Biochemist: The target is the cytotoxic translational repressor of a toxin-antitoxin stability system from Euryarchaeota.

Target sequence: MSPYRVQYTHRADRDLEKLPREIARKVVSAIHQIRDDPYQFIKKMKASNPDHPVYSLRVRRDVRALLSIHDDLLIIHVLEIEHRKQAYRDF

Starting antibody Fv: VH: QVQLQESGPGLVKPSQTLSLTCSFSGFSVSSSSFIVGWIRQPSGKGLEWLAHIYWDDDKYYNPSLKSRLTISKDTSKNQVSLKITSVTAADTAVYFCAHIDSYISAIAYWGQGTLVTVSS VL: DIQMTQSTSSLSASVGDRVTITCRASQSVYGNLNWYQQKPGKAVKLLIYYASRLQSGVPSRFSGSGSGTDYTLTISSLQQEDFATYFCQQKFLRRYTFGQGTKLEIK

Folding the sequences together gives this model.
């Protein structure tokens, strides 16, 4: 099976720019590493449209990437990067 | 078919503001795929990315030039503009506007370029 | 920032030759490497995107390869219209960086 091409949305690029540079590099590296078999590493998100499912990849305890997968084009589309530091402190 | 055309002053005096305009067809500033950028090339030298602007008016600038650059779009004219303040001879270059294709993550279509010379 | 180096600034070859142009990044670019052709007086053309994908309308004699920090553009049989300057380019986040270019001259 050919590896998937990774493509970043405008939102994903903005999210990555807000991270410390070393964390952003780890996110990009982690997504690159799953290109040959993305489904082994990602979780399907419940709220996603069944016709257009959204997946998540955990990169760190506090950082995950949200993805869509286009099997017909062999594209991993990075939709956004979530960073959750503040939410953990209140609970 | 995507086409872009630069328009600029040709000659600008040192310390003045250089203003450039990109007119384009085959896509719209309102399109969710809209990304237009500016690249320049001094004579006999390499290409340098300057800035780009998205459909939602988000902008990003080359950090080394950010304090002198302003990019904007005009929805009614279907145009993008770039201003460079406080120009010097180092700003003499051919200036290109270009359509960035987010689907392939590449600078897919370029204008033919417009020469701007900074000289007394 | 990532620096892109094209170690050869100019290169001479004959029509029919196989030509290889190299590009090296100061750190991994994860396949986000594009190749462009520039001819005097003409708009720059995208040739190759994502290291190895051929842009629509580009002749099949052009190909790209590489991974990590090392990338190549190959012209399998050089034609008269292929004399030009060739640039590699990478994108990391929203920053675009070009190699300094390799001018291909036909003998």
């Amino acid at each position: 099976m050919s590896p998937y091409r990774v493509q970043y949305t405008h939102r994903a690029d903005r999210d990555l720019e807000k991270l410390p540079r070393e964390i952003a590099r780890k996110v990009v590296s982690a997504i690159h590493q799953i290109r040959d078999d993305p489904y082994q590493f990602i979780k399907k998100m419940k709220a996603s449209n069944p016709d257009h499912p959204v997946y998540s990849l955990r990169v760190r305890r506090d950082v995950r990437a949200l993805l869509s997968i286009h099997d017909d084009l062999l594209i991993i589309h990075v939709l956004e990067i979530e960073h959750r530091k503040q939410a953990y402190r209140d609970f | 078919q995507v086409q872009l055309q630069e328009s600029g002053p040709g000659l600008v005096k040192p310390s003045q503001t250089l203003s450039l305009t990109c007119s384009f067809s085959g896509f719209s500033v309102s399109s969710s795929s809209f990304i237009v950028g500016w690249i320049r090339q001094p004579s006999g030298k390499g290409l340098e990315w300057l800035a780009h602007i998205y459909w939602d008016d988000d902008k990003y600038y080359n950090p080394s030039l950010k304090s002198r650059l302003t990019i904007s779009k005009d929805t009614s004219k279907n145009q993008v503009s770039l201003k460079i303040t406080s120009v010097t001879a180092a700003d003499t270059a051919v200036y290109f506007c270009a359509h960035i294709d987010s689907y392939i993550s590449a600078i897919a279509y370029w204008g033919q370029g417009t020469l701007v010379t900074v000289s007394s | 920032d990532i620096q892109m180096t094209q170690s050869t600034s100019s290169l001479s070859a004959s029509v029919g030759d196989r030509v290889t142009i190299t590009c090296r990044a100061s750190q991994s670019v994860y396949g986000n490497l594009n190749w462009y052709q520039q001819k005097p007086g003409k708009a720059v053309k995208l040739l190759i995107y994502y290291a190895s994908r051929l842009q629509s309308g580009v002749p099949s004699r052009f190909s790209g390869s590489g991974s990590g920090t090392d990338y190549t553009l190959t012209i399998s049989s050089l034609q008269q219209e292929d004399f030009a300057t060739y640039f590699c380019q990478q994108k990391f986040l929203r920053r675009y960086t070009f190699g300094q270019g390799t001018k291909l001259e036909i003998k």

Structural biologist: All the structures and binding effects we discuss are computed predictions, not laboratory measurements.

Biochemist: Numbering each chain sequentially, what does VH Tyr54 to Met do?

Structural biologist: The modelled interaction gets much weaker, so the start remains the running best. In CDR-H2, Tyr54 rests against target His10, whereas the mutant cannot be placed reliably on the target. A flexible methionine may be a poor substitute for a flat ring against histidine.

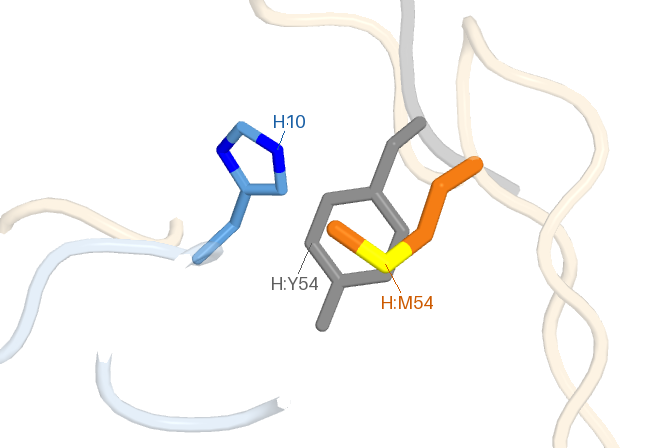
VH Tyr54 to Met beside target His10, with the old side chain gray, the new one orange and target residues blue. Each close-up shows one of several predicted models, with close polar atoms joined by dashes; the text follows the consensus of the predictions, so the two can differ.

Biochemist: What about VH Tyr103 to Ser with VL Tyr30 to Phe?

Structural biologist: This mutant is a far better predicted binder and becomes the running best. Position 103 in CDR-H3 keeps its backbone hydrogen bond to target Arg5, which needs no ring. In CDR-L1, Phe30 retains tyrosine's packing against target Val28, Ser29 and His32, adding contact with Arg25 and a backbone hydrogen bond to His32. The less polar ring may suit that helix, but either edit could account for the gain.

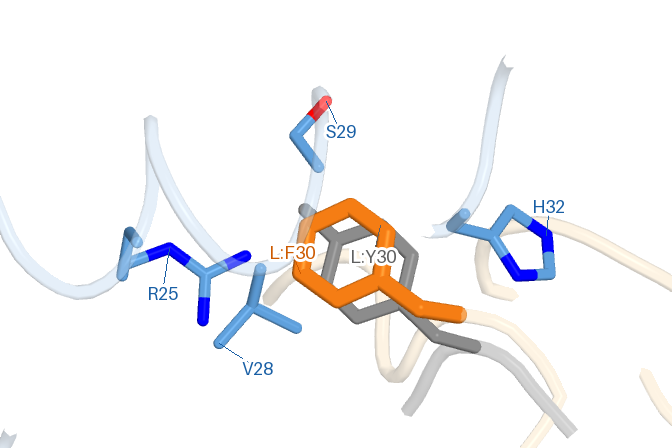
VL Tyr30 to Phe, with target Arg25, Val28, Ser29 and His32.

Biochemist: On that background, how does VH Asp56 to Lys fare with VL Tyr50 to Glu?

Structural biologist: It is a much poorer predicted binder, and neither edit stays. Asp56 only grazes target His10, while Tyr50 in CDR-L2 lies against target Arg5 and hydrogen-bonds to the Val6 backbone. The mutant's placement is uncertain. Glutamate could attract arginine in principle, but it gives up the ring, and the charge reversal at VH 56 may also hurt.

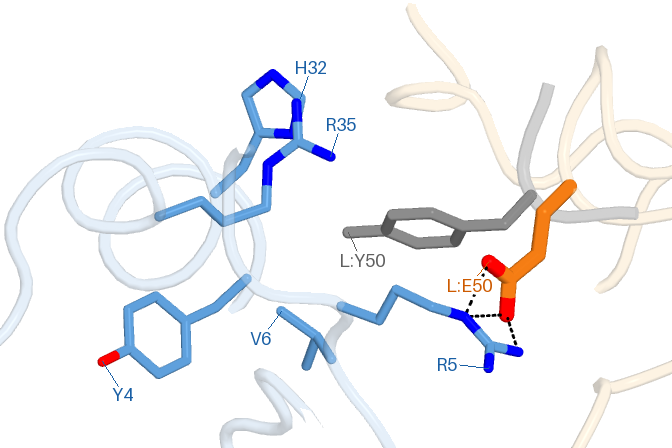
VL Tyr50 to Glu, with target residues including Arg5 and Val6.

Biochemist: And VH Tyr54 to Ser with VL Phe92 to Val?

Structural biologist: The modelled interaction weakens sharply, so both are dropped. Tyr54 meets target His10, and Phe92 in CDR-L3 covers Ala24, Arg25 and Val28 on a target helix. No dependable arrangement emerges with the smaller residues, perhaps because two patches lose aromatic packing at once.

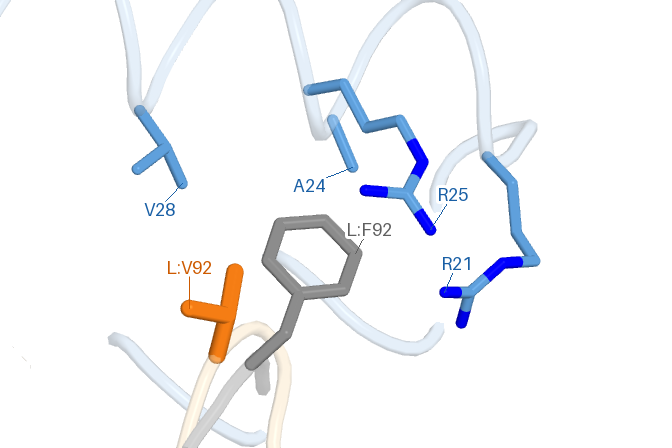
VL Phe92 to Val, with target Arg21, Ala24, Arg25 and Val28.

Biochemist: What happens with VH Ser103 to Pro?

Structural biologist: That gives a far poorer predicted binder, and serine stays. The backbone hydrogen bond switches from target Arg5 to Gln7. VL Arg53 also loses its hydrogen bond to the target Pro3 backbone, and VL Leu93 its packing against target Glu17. Proline lacks an amide hydrogen and restricts the backbone, so it may shift the loop along the target strand.

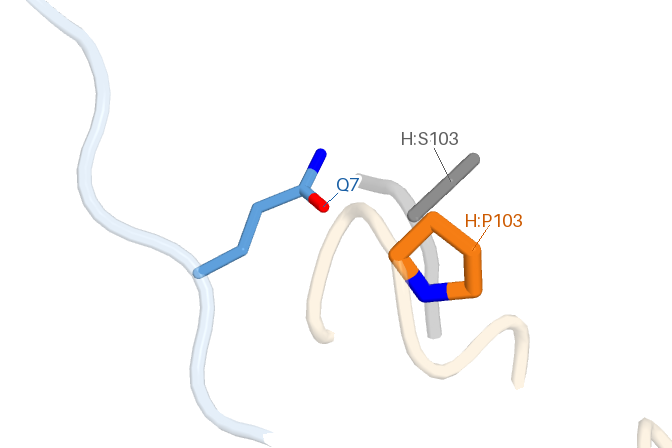
VH Ser103 to Pro beside target Gln7.

Biochemist: How about VL Phe30 to Thr plus VL Arg94 to Tyr?

Structural biologist: The modelled interaction gets far weaker, leaving the running best unchanged. Phe30 spans the target helix from Arg25 to His32, while Arg94 in CDR-L3 lies against target Asp13 and Glu17, forming a salt bridge with the latter. The new contacts are unclear; losing the ring, the positive charge or both could be responsible.

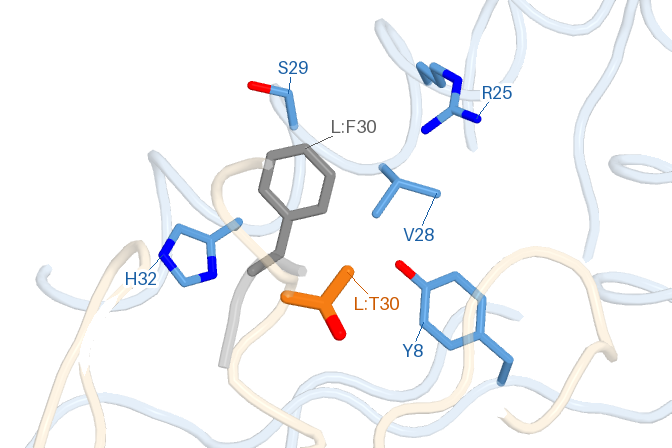
VL Phe30 to Thr, with target Tyr8, Arg25, Val28, Ser29 and His32.

Biochemist: What does VL Tyr50 to Trp do alone?

Structural biologist: It makes a much poorer predicted binder, so tyrosine is retained. The mutant finds no convincing position on the target. Tryptophan is aromatic but bulkier and lacks the hydroxyl, so I infer that fitting against target Arg5 while bonding to the Val6 backbone takes more than just a ring.

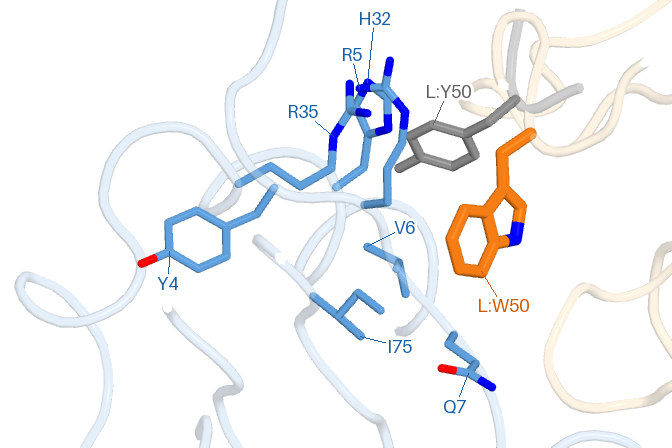
VL Tyr50 to Trp, with target residues including Tyr4, Arg5, Val6 and Gln7.

Biochemist: And VL Lys91 to Gln together with VL Phe92 to Met?

Structural biologist: The modelled interaction is much weaker, and neither is kept. Lys91 in CDR-L3 forms a salt bridge with target Asp13, which neutral glutamine cannot reproduce, and methionine replaces the ring lying on the target helix. Either loss could matter, but the mutant complex is too uncertain to show what takes their place.

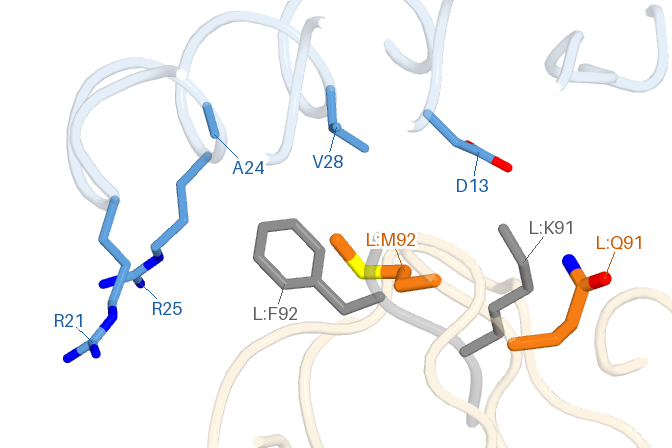
VL Lys91 to Gln and Phe92 to Met, with target Asp13, Arg21, Ala24, Arg25 and Val28.

Biochemist: What comes of VL Arg95 to Ser?

Structural biologist: Predicted binding is about the same, so the running best stands. Arg95 in CDR-L3 sits near target Arg21, a like charge, while serine makes no consistent target contact. VL Phe92 gains packing against target Arg21 but loses Ala24, and VL Leu93 loses target Glu17. Those losses may offset any relief from repulsion.

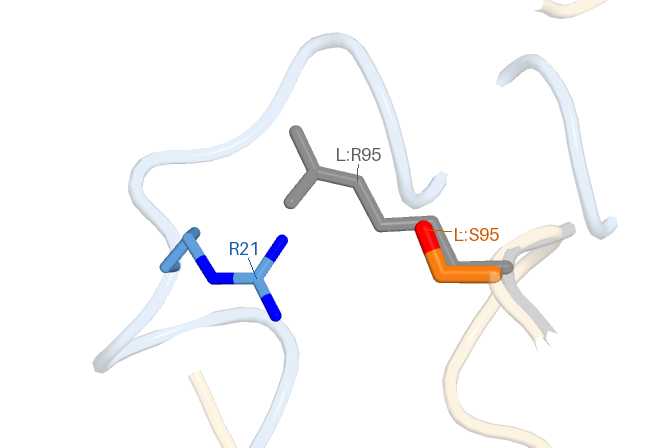
VL Arg95 to Ser beside target Arg21.

Biochemist: And VL Arg95 to Tyr?

Structural biologist: The modelled interaction is again essentially unchanged, and arginine stays. Tyrosine finds no lasting partner on the target, though VL Phe92 again picks up target Arg21. With small and large replacements behaving alike, the nearby like charge seems to cost little.

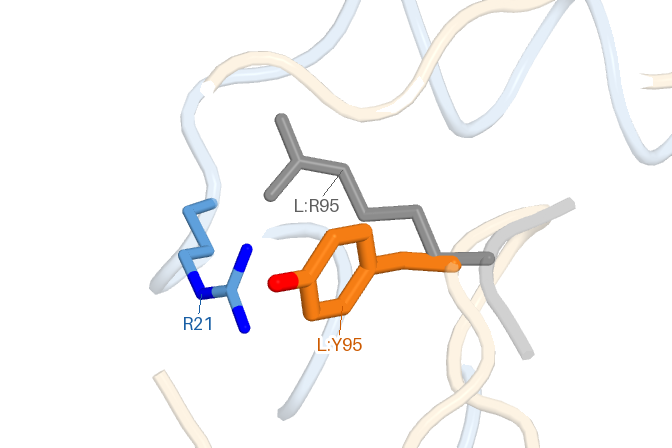
VL Arg95 to Tyr beside target Arg21.

Biochemist: How does VL Tyr50 to Gln fare with VL Lys91 to Asn?

Structural biologist: This mutant is a far poorer predicted binder and is set aside. It removes both the ring against target Arg5 and the charge paired with target Asp13, and no trustworthy binding geometry results. The amides can hydrogen-bond but apparently do not compensate, though I cannot divide the loss between the edits.

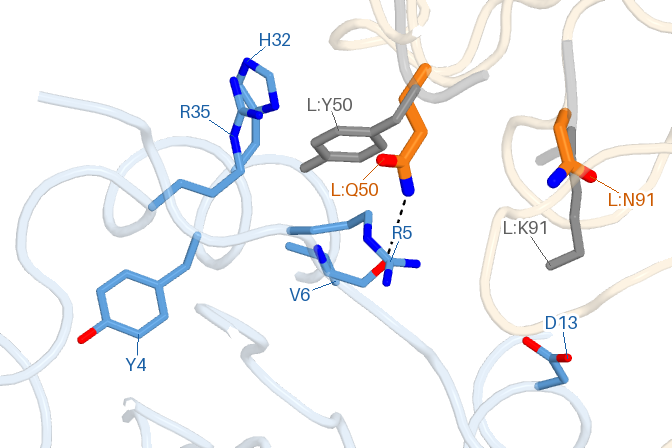
VL Tyr50 to Gln and Lys91 to Asn, with target residues including Arg5, Val6 and Asp13.

Biochemist: What about VH Ser102 to Gln?

Structural biologist: The modelled interaction gets stronger, making this the running best. Serine in CDR-H3 only brushes target Gln7. Glutamine hydrogen-bonds to the target's Tyr8 backbone and Asp13, and rests against its Thr9. VH Tyr60 also gains a hydrogen bond to target Glu17. The longer side chain probably reaches polar partners that serine cannot.

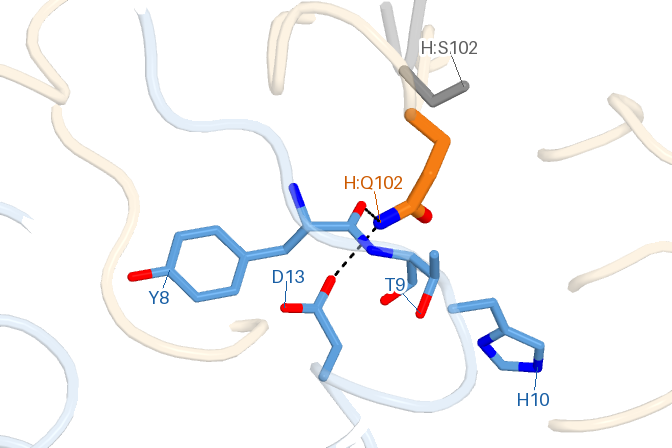
VH Ser102 to Gln, with target Tyr8, Thr9, His10 and Asp13.

Biochemist: From there, what do VH Tyr54 to Asn and VH Asp58 to Ala do together?

Structural biologist: They give a much poorer predicted binder, and both are discarded. The original CDR-H2 residues each sit against target His10. The mutant has no reliable placement, but smaller side chains would plausibly leave that histidine less well enclosed.

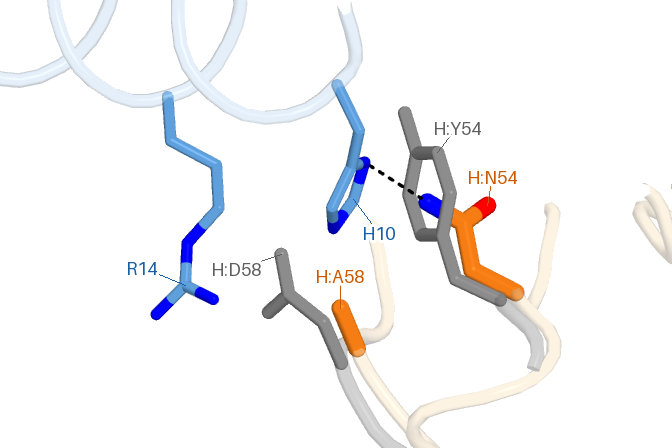
VH Tyr54 to Asn and Asp58 to Ala, with target His10 and Arg14.

Biochemist: And VH Asp58 to Arg by itself?

Structural biologist: The modelled interaction becomes far weaker, so aspartate remains. Asp58 contacts target His10, and in the starting design it also forms a salt bridge with target Arg14. Arginine's contacts cannot be assigned with confidence, but it might crowd the histidine or repel Arg14.

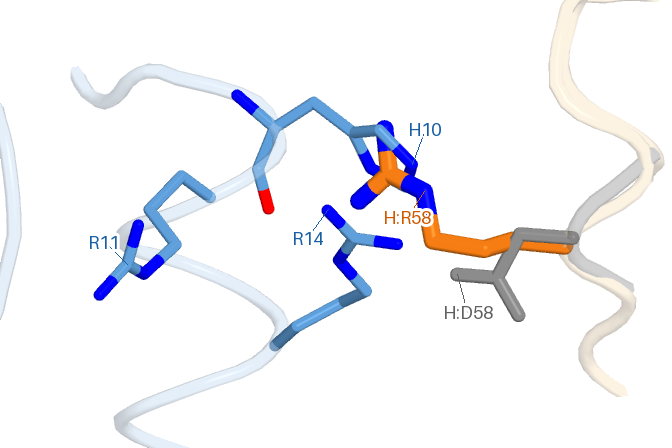
VH Asp58 to Arg, overlaid on the earlier design's pose, with target His10, Arg11 and Arg14.

Biochemist: What happens with VH Tyr60 to Arg?

Structural biologist: It is a better predicted binder and becomes the running best. Tyr60 in CDR-H2 lies against target Glu17 and hydrogen-bonds to it; arginine keeps the packing and makes a salt bridge. VL Arg94 gains a salt bridge to Glu17 too. VL Asp1 loses its bridge to target Arg21, and VL Phe92 its contact with target Val28, but the charge pairing around Glu17 seems to outweigh that.

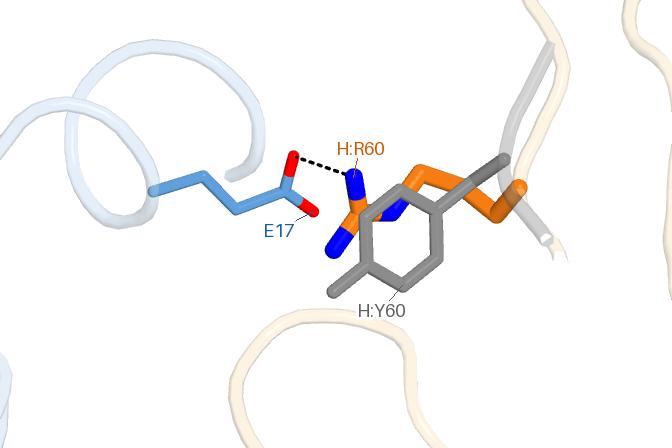
VH Tyr60 to Arg beside target Glu17.

Biochemist: Which design is best overall?

Structural biologist: The one carrying VH Tyr60 to Arg, Ser102 to Gln and Tyr103 to Ser, plus VL Tyr30 to Phe. It is a far better predicted binder than the start, with a confidently modelled interface.

Its sequence: VH: QVQLQESGPGLVKPSQTLSLTCSFSGFSVSSSSFIVGWIRQPSGKGLEWLAHIYWDDDKRYNPSLKSRLTISKDTSKNQVSLKITSVTAADTAVYFCAHIDQSISAIAYWGQGTLVTVSS VL: DIQMTQSTSSLSASVGDRVTITCRASQSVFGNLNWYQQKPGKAVKLLIYYASRLQSGVPSRFSGSGSGTDYTLTISSLQQEDFATYFCQQKFLRRYTFGQGTKLEIK

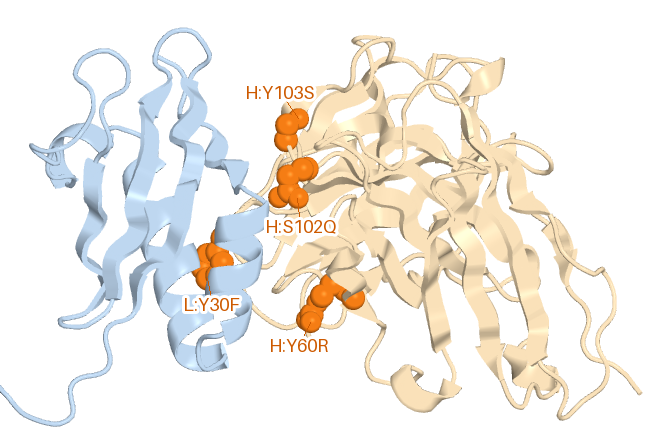
The whole final complex, with the target pale blue, the binder pale orange and side chains that differ from the start as orange spheres.

Biochemist: So what does this target want from a binder?

Structural biologist: The predictions favor positive charges facing its acidic helix residues: VH Arg60 and VL Arg94 at Glu17, and VL Lys91 at Asp13. Around target His10 they favor aromatic VH Tyr54, alongside the unvaried VH Trp55, and acidic VH Asp58, which also pairs with target Arg14.

Along the target strand, they favor tyrosine's ring and hydroxyl at VL 50, glutamine's polar reach at VH 102, and a backbone at VH 103 able to bond to target Arg5. Against the helix bearing target Arg25, they favor phenylalanines at VL 30 and 92, although those positions, like VL 91 and 94, change only in paired edits.

VL 95 appears tolerant. The clearest things to avoid, each much weaker in predicted binding as a single edit, are methionine at VH 54, arginine at VH 58, proline at VH 103 and tryptophan at VL 50.